The target was a DUF3024 domain-containing protein from Actinomycetes.

Target sequence: MKLANHEDIVQAIHDCREVVVEWRSQDDGGTIQRRRCAPMDYALSRRFHDQAPRYHFFDFESDSGWNHPLSLLSSQIERVEVLESTFDPAMFVTWDTRRSPWVLPRSTWGDHN

Starting minibinder: SLNLTREEFLRLLLRFMKSDIAERYAGHPFIRFALRQYRQARAKGATDAQLEDLFDQIMDVNPVDERELVAFIRAAQ

Backbone model:
């Protein structure tokens, strides 16, 4: 199910705007996590075969971990806030996004190879 | 062409990233990304299991074909 501000997230992908994602972590009893990310897509997962679309992010901000993809069901997400700050897709995308399994277009990301 | 289980594939990928060979192929779009992620996570103390999960997360966003990647890795060794 799409978030109430789904269209804002779609626009943020196009505009390369960072987001703050707040979500309930299933790993530690549902505590709220908060991370600064690049929004990447709203699409089915290649990992989970439950036919449920996920919001896909790249998490830049882990005080005790490492940068990584982050894929969440809308039911796990408390809030996505679009920021004024931007990201450069070339910081982490090393492939042609038009060949990605992702659904949402991002012509502004270009060919990165 | 070889079909691997998800677990076998992730172990193959981790073994490759641990090897001295992976750096030679840092020009490959997937290997460049995965090797960068591997080194960052390892430097922060990621375990082998956490690295396998990280590679599984990477596969969710990267367009690489698993069979083609397996063939590439095996040819590179």
């Amino acid at each position: 199910m799409k978030l109430a501000n789904h269209e804002d997230i779609v626009q943020a992908i196009h505009d390369c705007r960072e987001v703050v994602v707040e979500w309930r972590s299933q790993d530690d009893g549902g505590t709220i996590q908060r991370r600064r990310c690049a929004p990447m897509d709203y699409a089915l997962s290649r990992r989970f075969h439950d036919q449920a679309p996920r919001y896909h992010f790249f998490d830049f901000e882990s005080d005790s971990g490492w940068n990584h993809p982050l894929s969440l069901l809308s039911s796990q997400i408390e809030r996505v806030e679009v920021l004024e700050s931007t990201f450069d897709p070339a910081m982490f995308v090393t492939w042609d996004t038009r060949r990605s399994p992702w659904v949402l277009p991002r012509s502004t990301w270009g060919d990165h190879n | 062409s070889l079909n691997l289980t998800r677990e076998e594939f992730l172990r193959l990928l981790l073994r490759f990233m641990k090897s001295d060979i992976a750096e030679r192929y840092a020009g490959h779009p997937f290997i460049r990304f995965a090797l960068r992620q591997y080194r960052q996570a390892r430097a922060k103390g990621a375990t082998d299991a956490q690295l396998e999960d990280l590679f599984d997360q990477i596969m969710d966003v990267n367009p690489v074909d698993e069979r083609e990647l397996v063939a590439f890795i095996r040819a590179a060794q």

All structures and binding effects described here were predicted by computation, and none was measured in a laboratory.

The first round tried V61I, which ranked about the same as the starting design and was not kept. The binder's Val61 lay against the target's Met40 and Pro69, and its backbone hydrogen-bonded to target Trp102. Isoleucine kept both nonpolar contacts but lacked the hydrogen bond. The site seemed to have room for an extra methyl group.

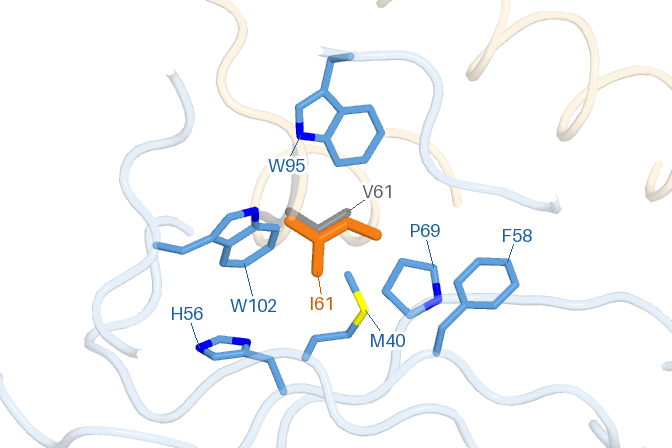
V61I is shown near target Met40, Pro69 and Trp102, with the old side chain in gray, the new one in orange and target residues in blue. Each close-up shows one of several predicted models, with close polar atoms joined by dashes; the discussion ignores those that don't recur across predictions.

The double swap F33I/Q37N ranked far worse. In the binder's third helix, Phe33 had nestled among the target's Phe58, Phe92, Thr94 and Trp95, while Gln37 touched target Phe58 and hydrogen-bonded to the backbone of target Asn67. The variant could not be placed reliably. Both new side chains were shorter and may have fallen short of this largely aromatic surface, though their effects could not be separated.

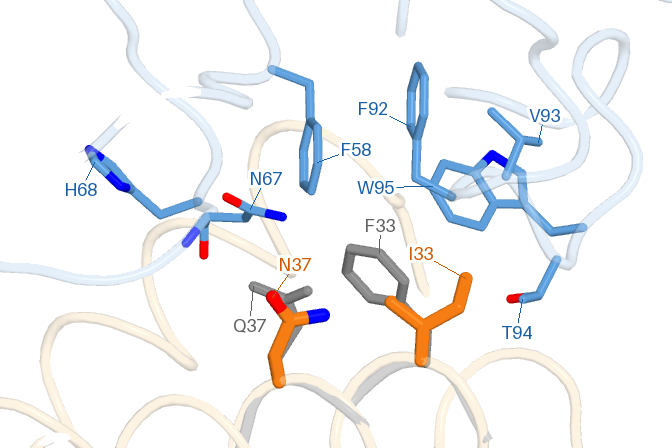
F33I/Q37N is laid onto the earlier design's pose, beside target Phe58, Asn67, Phe92 and Trp95.

P29H/A41K/K44T was predicted to diminish binding. The backbone of binder Pro29 had hydrogen-bonded to target Thr94. Farther along the helix, the binder's Ala41 and Lys44 had both touched target Trp66, with the lysine also bonding to the backbone of target Gly65. No dependable complex emerged, so crowding of the tryptophan by the long new lysine was only one possible cause.

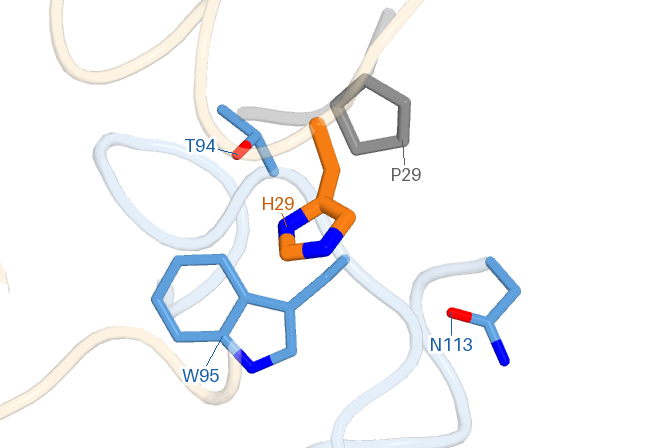
P29H appears with target Thr94, Trp95 and Asn113.

With F33Y/Q37E/A41S, the design was less likely to bind, by the model, and its position on the target was uncertain. Each swap added polarity where the binder had met aromatic rings: a hydroxyl near target Phe92 and Trp95, a charge near Phe58 and another hydroxyl near Trp66. Burying such groups without partners is costly, which could account for the combined result.

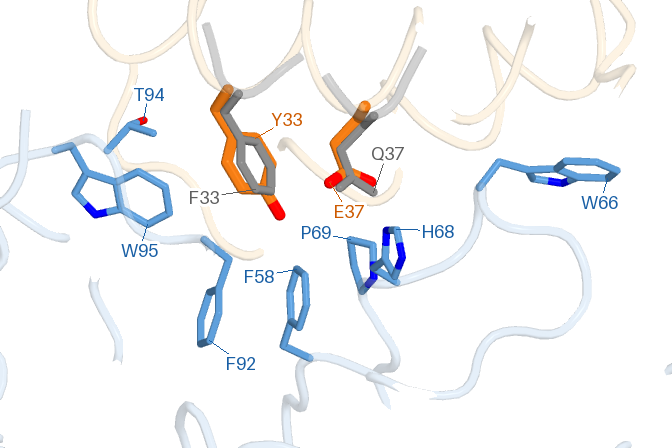
F33Y/Q37E is drawn among target Phe58, Trp66, Phe92 and Trp95.

In the fourth helix, L54I/I58R ranked far worse than the starting design. The binder's Leu54 had rested against target Trp66 and His68, and its Ile58 against target Pro69. The swaps moved a branch point toward the backbone and put a long, charged side chain at a nonpolar contact. Either could have spoiled the fit, and there was no trustworthy structure to decide between them.

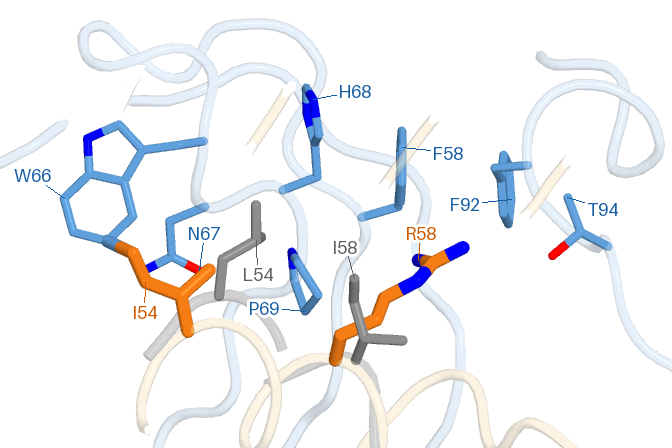
L54I/I58R is shown with target Trp66, His68 and Pro69.

Next came R32H/A41P, which ranked worse. Binder Arg32 had leaned on target Thr94, and binder Ala41 on target Trp66, but the variant found no well-defined placement. A proline within a helix removes a backbone hydrogen bond and often causes a bend, so distortion was plausible, although the shorter histidine may also have contributed.

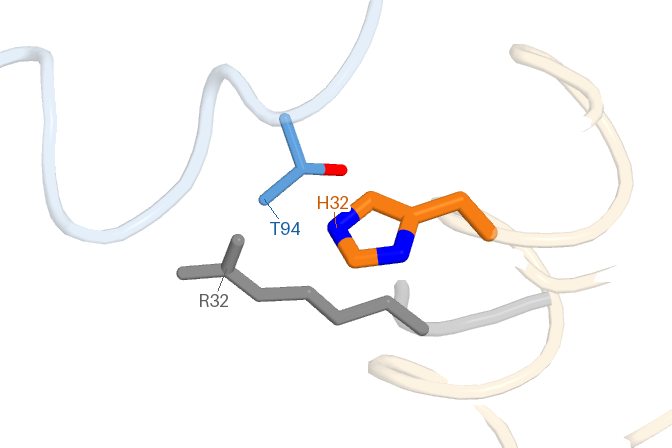
R32H sits beside target Thr94.

F33L/K44N/A75R left predicted binding about unchanged and was not carried forward. Binder Leu33 still reached target Phe92 and Thr94 but not Phe58 or Trp95, and binder Gln37 also lost touch with Phe58. The binder's Asn44 stayed against target Gly65 and Trp66 without the lysine's hydrogen bond, while its position 75 made no lasting contact before or after. In this combination, neither the ring at 33 nor the lysine at 44 appeared essential.

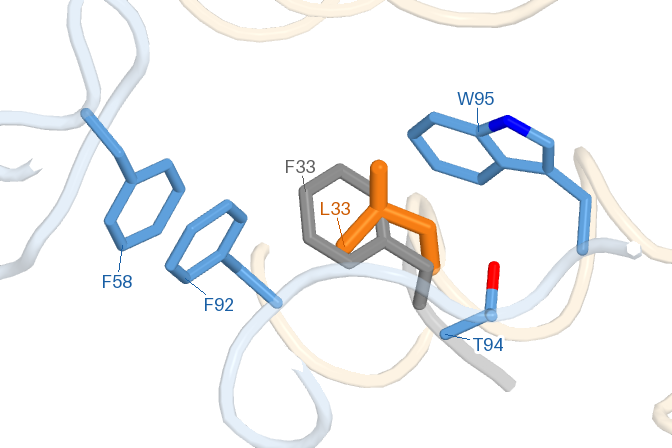
F33L is shown among target Phe58, Phe92, Thr94 and Trp95.

R36K ranked level with the starting design, which remained the best design so far. Lysine at binder position 36 made the same hydrogen bond to the backbone of target Met91 as arginine had. Either long, positively charged donor apparently served.

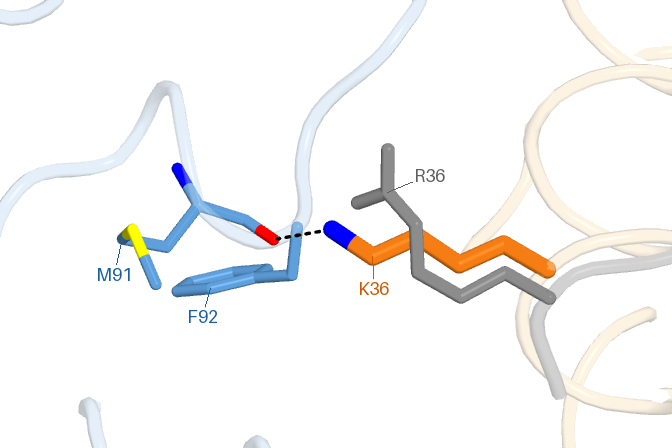
R36K appears next to target Met91 and Phe92.

By the model, P29A/L54F made binding less likely. The new contacts could not be read with confidence. Phenylalanine may have been too bulky for the spot that binder Leu54 filled beside target Trp66 and His68. Replacing binder Pro29 could also have loosened the backbone that bonded to target Thr94.

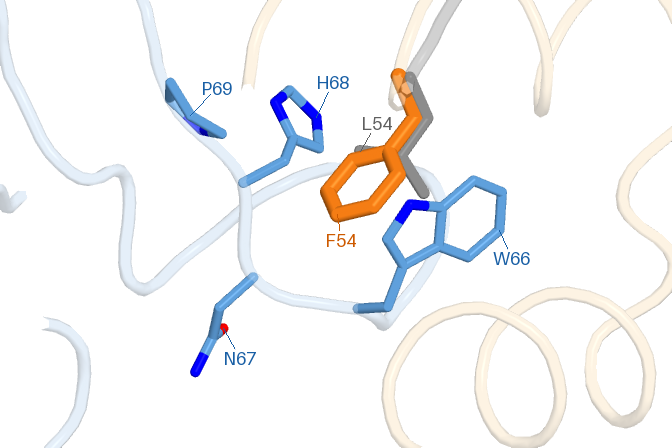
L54F is drawn with target Trp66, Asn67, His68 and Pro69.

The single swap D60L was predicted to diminish binding greatly. Binder Asp60 had fitted against a target loop, touching Ser45 and Arg47 and hydrogen-bonding to Ser45 and the backbone of Arg46. Leucine's side chain offered neither hydrogen bonds nor a negative charge to complement the arginines, and the variant had no reliable binding geometry. The aspartate therefore looked like a polar anchor.

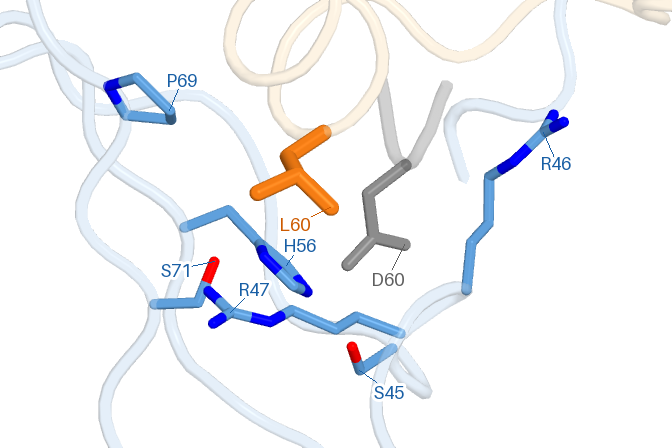
D60L is shown beside target Ser45, Arg46 and Arg47.

L54V, on its own, ranked worse. The complex was too uncertain to inspect, but the shorter valine probably could not reach target Trp66 and His68 as leucine had, and it also suits a helix less well. Alongside the paired swaps that brought in isoleucine and phenylalanine, this suggested that binder position 54 needed leucine's shape as well as its nonpolar character.

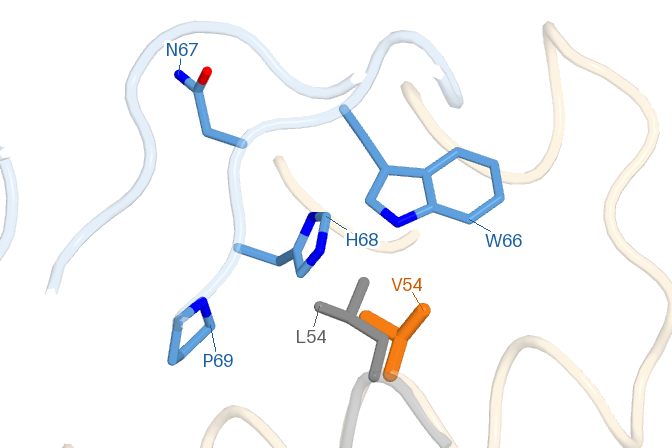
L54V appears with target Trp66, Asn67, His68 and Pro69.

Q37M was predicted to boost binding and gave the best design so far. Methionine kept the contact with target Phe58 while giving up glutamine's hydrogen bond to the backbone of target Asn67. Elsewhere, binder Phe33 lost contact with Phe58, and binder Arg36 lost its bond to target Met91. A flexible, nonpolar side chain may have suited the Phe58 ring well enough to outweigh those losses, consistent with the poorer variants that carried asparagine or glutamate here.

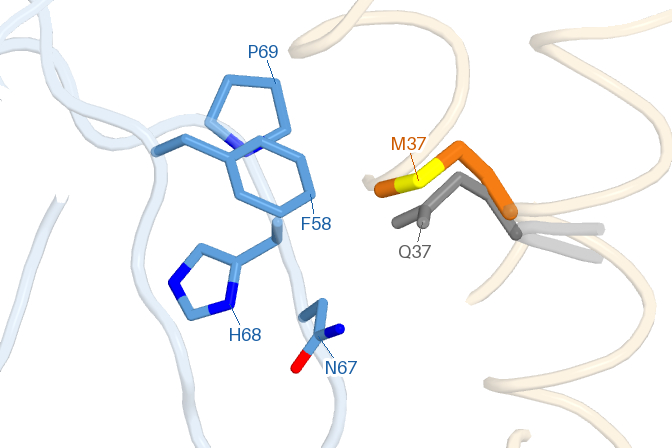
Q37M is shown near target Phe58, Asn67, His68 and Pro69.

Added to the Met37 design, R32T/R36V ranked worse and was dropped. Both binder arginines had been lying against target Thr94, and neither replacement held a consistent contact. Binder Phe33 regained target Phe58, but that did not make up the difference. The short, branched side chains probably lacked the reach that arginine had, and that lysine had preserved at position 36.

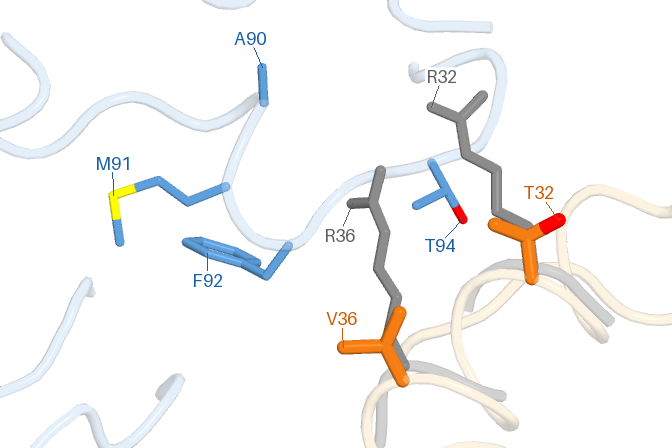
R32T/R36V is drawn with target Ala90, Met91, Phe92 and Thr94.

D53E/M59L ranked better than the Met37 design, and both swaps joined the best design so far. Binder Asp53 had only grazed target Arg47 in that design, whereas the longer glutamate formed a salt bridge with it. Binder Met59 had just brushed target Arg46, and Leu59 hydrogen-bonded to it through the binder's backbone, so any effect of that side chain was probably indirect. The binder's Arg36 also recovered its bond to target Met91, while its Asn62 left target Trp95. A better fit to the arginine-bearing loop was the likely reason, though neither swap was tested alone.

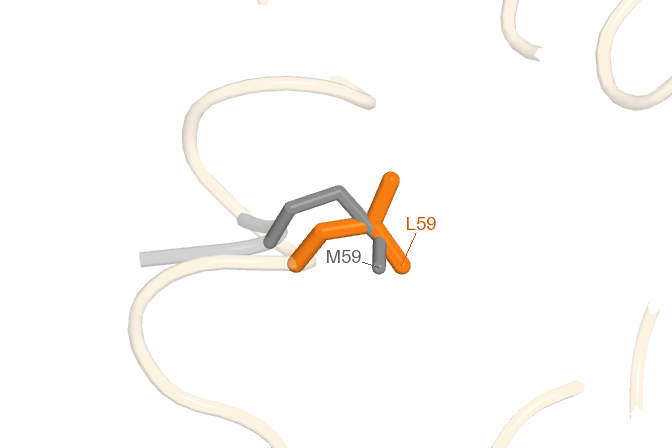
M59L is shown with no target residue close enough to be drawn.

D56S/V61I/N62H made that design less likely to bind, by the model, and was set aside. Binder Ile61 added target His56 and Trp95 to valine's contacts, and binder His62 reached Trp95 while keeping its backbone bond to target Arg46. However, binder Ser56 made a hydrogen bond to target Arg47 where aspartate had made a salt bridge, and binder Leu59 lost its bond to Arg46. The losses along the charged loop may have outweighed the added packing.

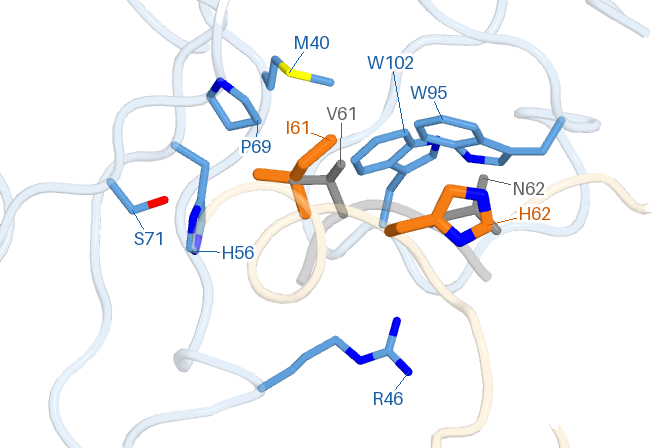
V61I/N62H appears among target Met40, Arg46, His56, Pro69 and Trp95.

L2A/V61I/A75R was predicted to boost binding over the best design so far, and all three swaps were kept. Binder Ile61 touched target Met40 and Pro69 just as valine had, and binder positions 2 and 75 had no persistent contact before or after. The contacts did not explain the gain, and V61I alone had made no clear difference to the starting design.

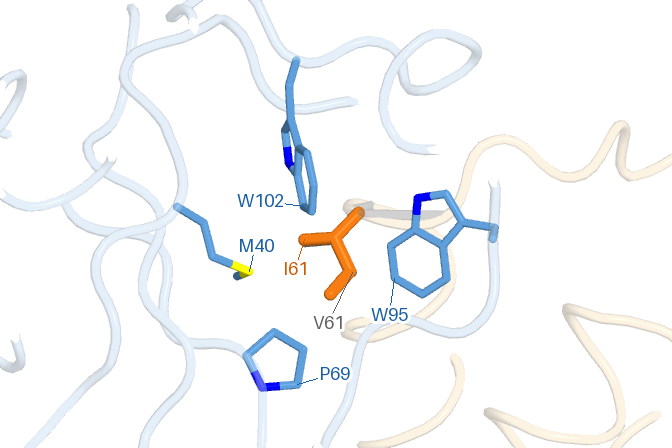
V61I is shown with target Met40, Pro69, Trp95 and Trp102.

That round produced the best design overall, L2A/Q37M/D53E/M59L/V61I/A75R, which ranked far better than the start and had a confidently predicted interface.

Final sequence: SANLTREEFLRLLLRFMKSDIAERYAGHPFIRFALRMYRQARAKGATDAQLEELFDQILDINPVDERELVAFIRRAQ

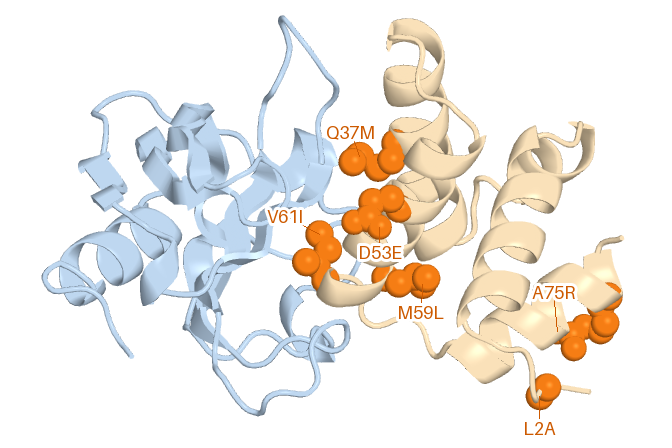
The whole final complex is shown with the target in pale blue, the binder in pale orange and the side chains that differ from the start as orange spheres.

Taken together, the predictions favored acidic side chains facing the target's loop from Ser45 to Arg47. On the binder, Asp60 had the clearest support, while Glu53 and Asp56 formed salt bridges with target Arg47 and the backbone at 59 and 62 bonded to target Arg46. Against the target's aromatic and nonpolar surface, they favored well-fitted hydrophobic binder residues: Met37 on target Phe58, Leu54 on Trp66 and His68, and isoleucine or valine at 61 on Met40 and Pro69. The best design also retained Pro29, Ala41, Ile58 and Phe33, with leucine tolerated at 33 in one combination. Long side chains appeared to suit binder positions 32 and 36, where arginine served at both and lysine also served at 36.

The predictions disfavored a leucine in place of binder Asp60 and a valine in place of Leu54. With less certainty, because the swaps came in groups, they also argued against removing the binder's charge at 56, shortening 32 and 36 together, putting a charge at 37, 41 or 58, or placing a proline within the third helix.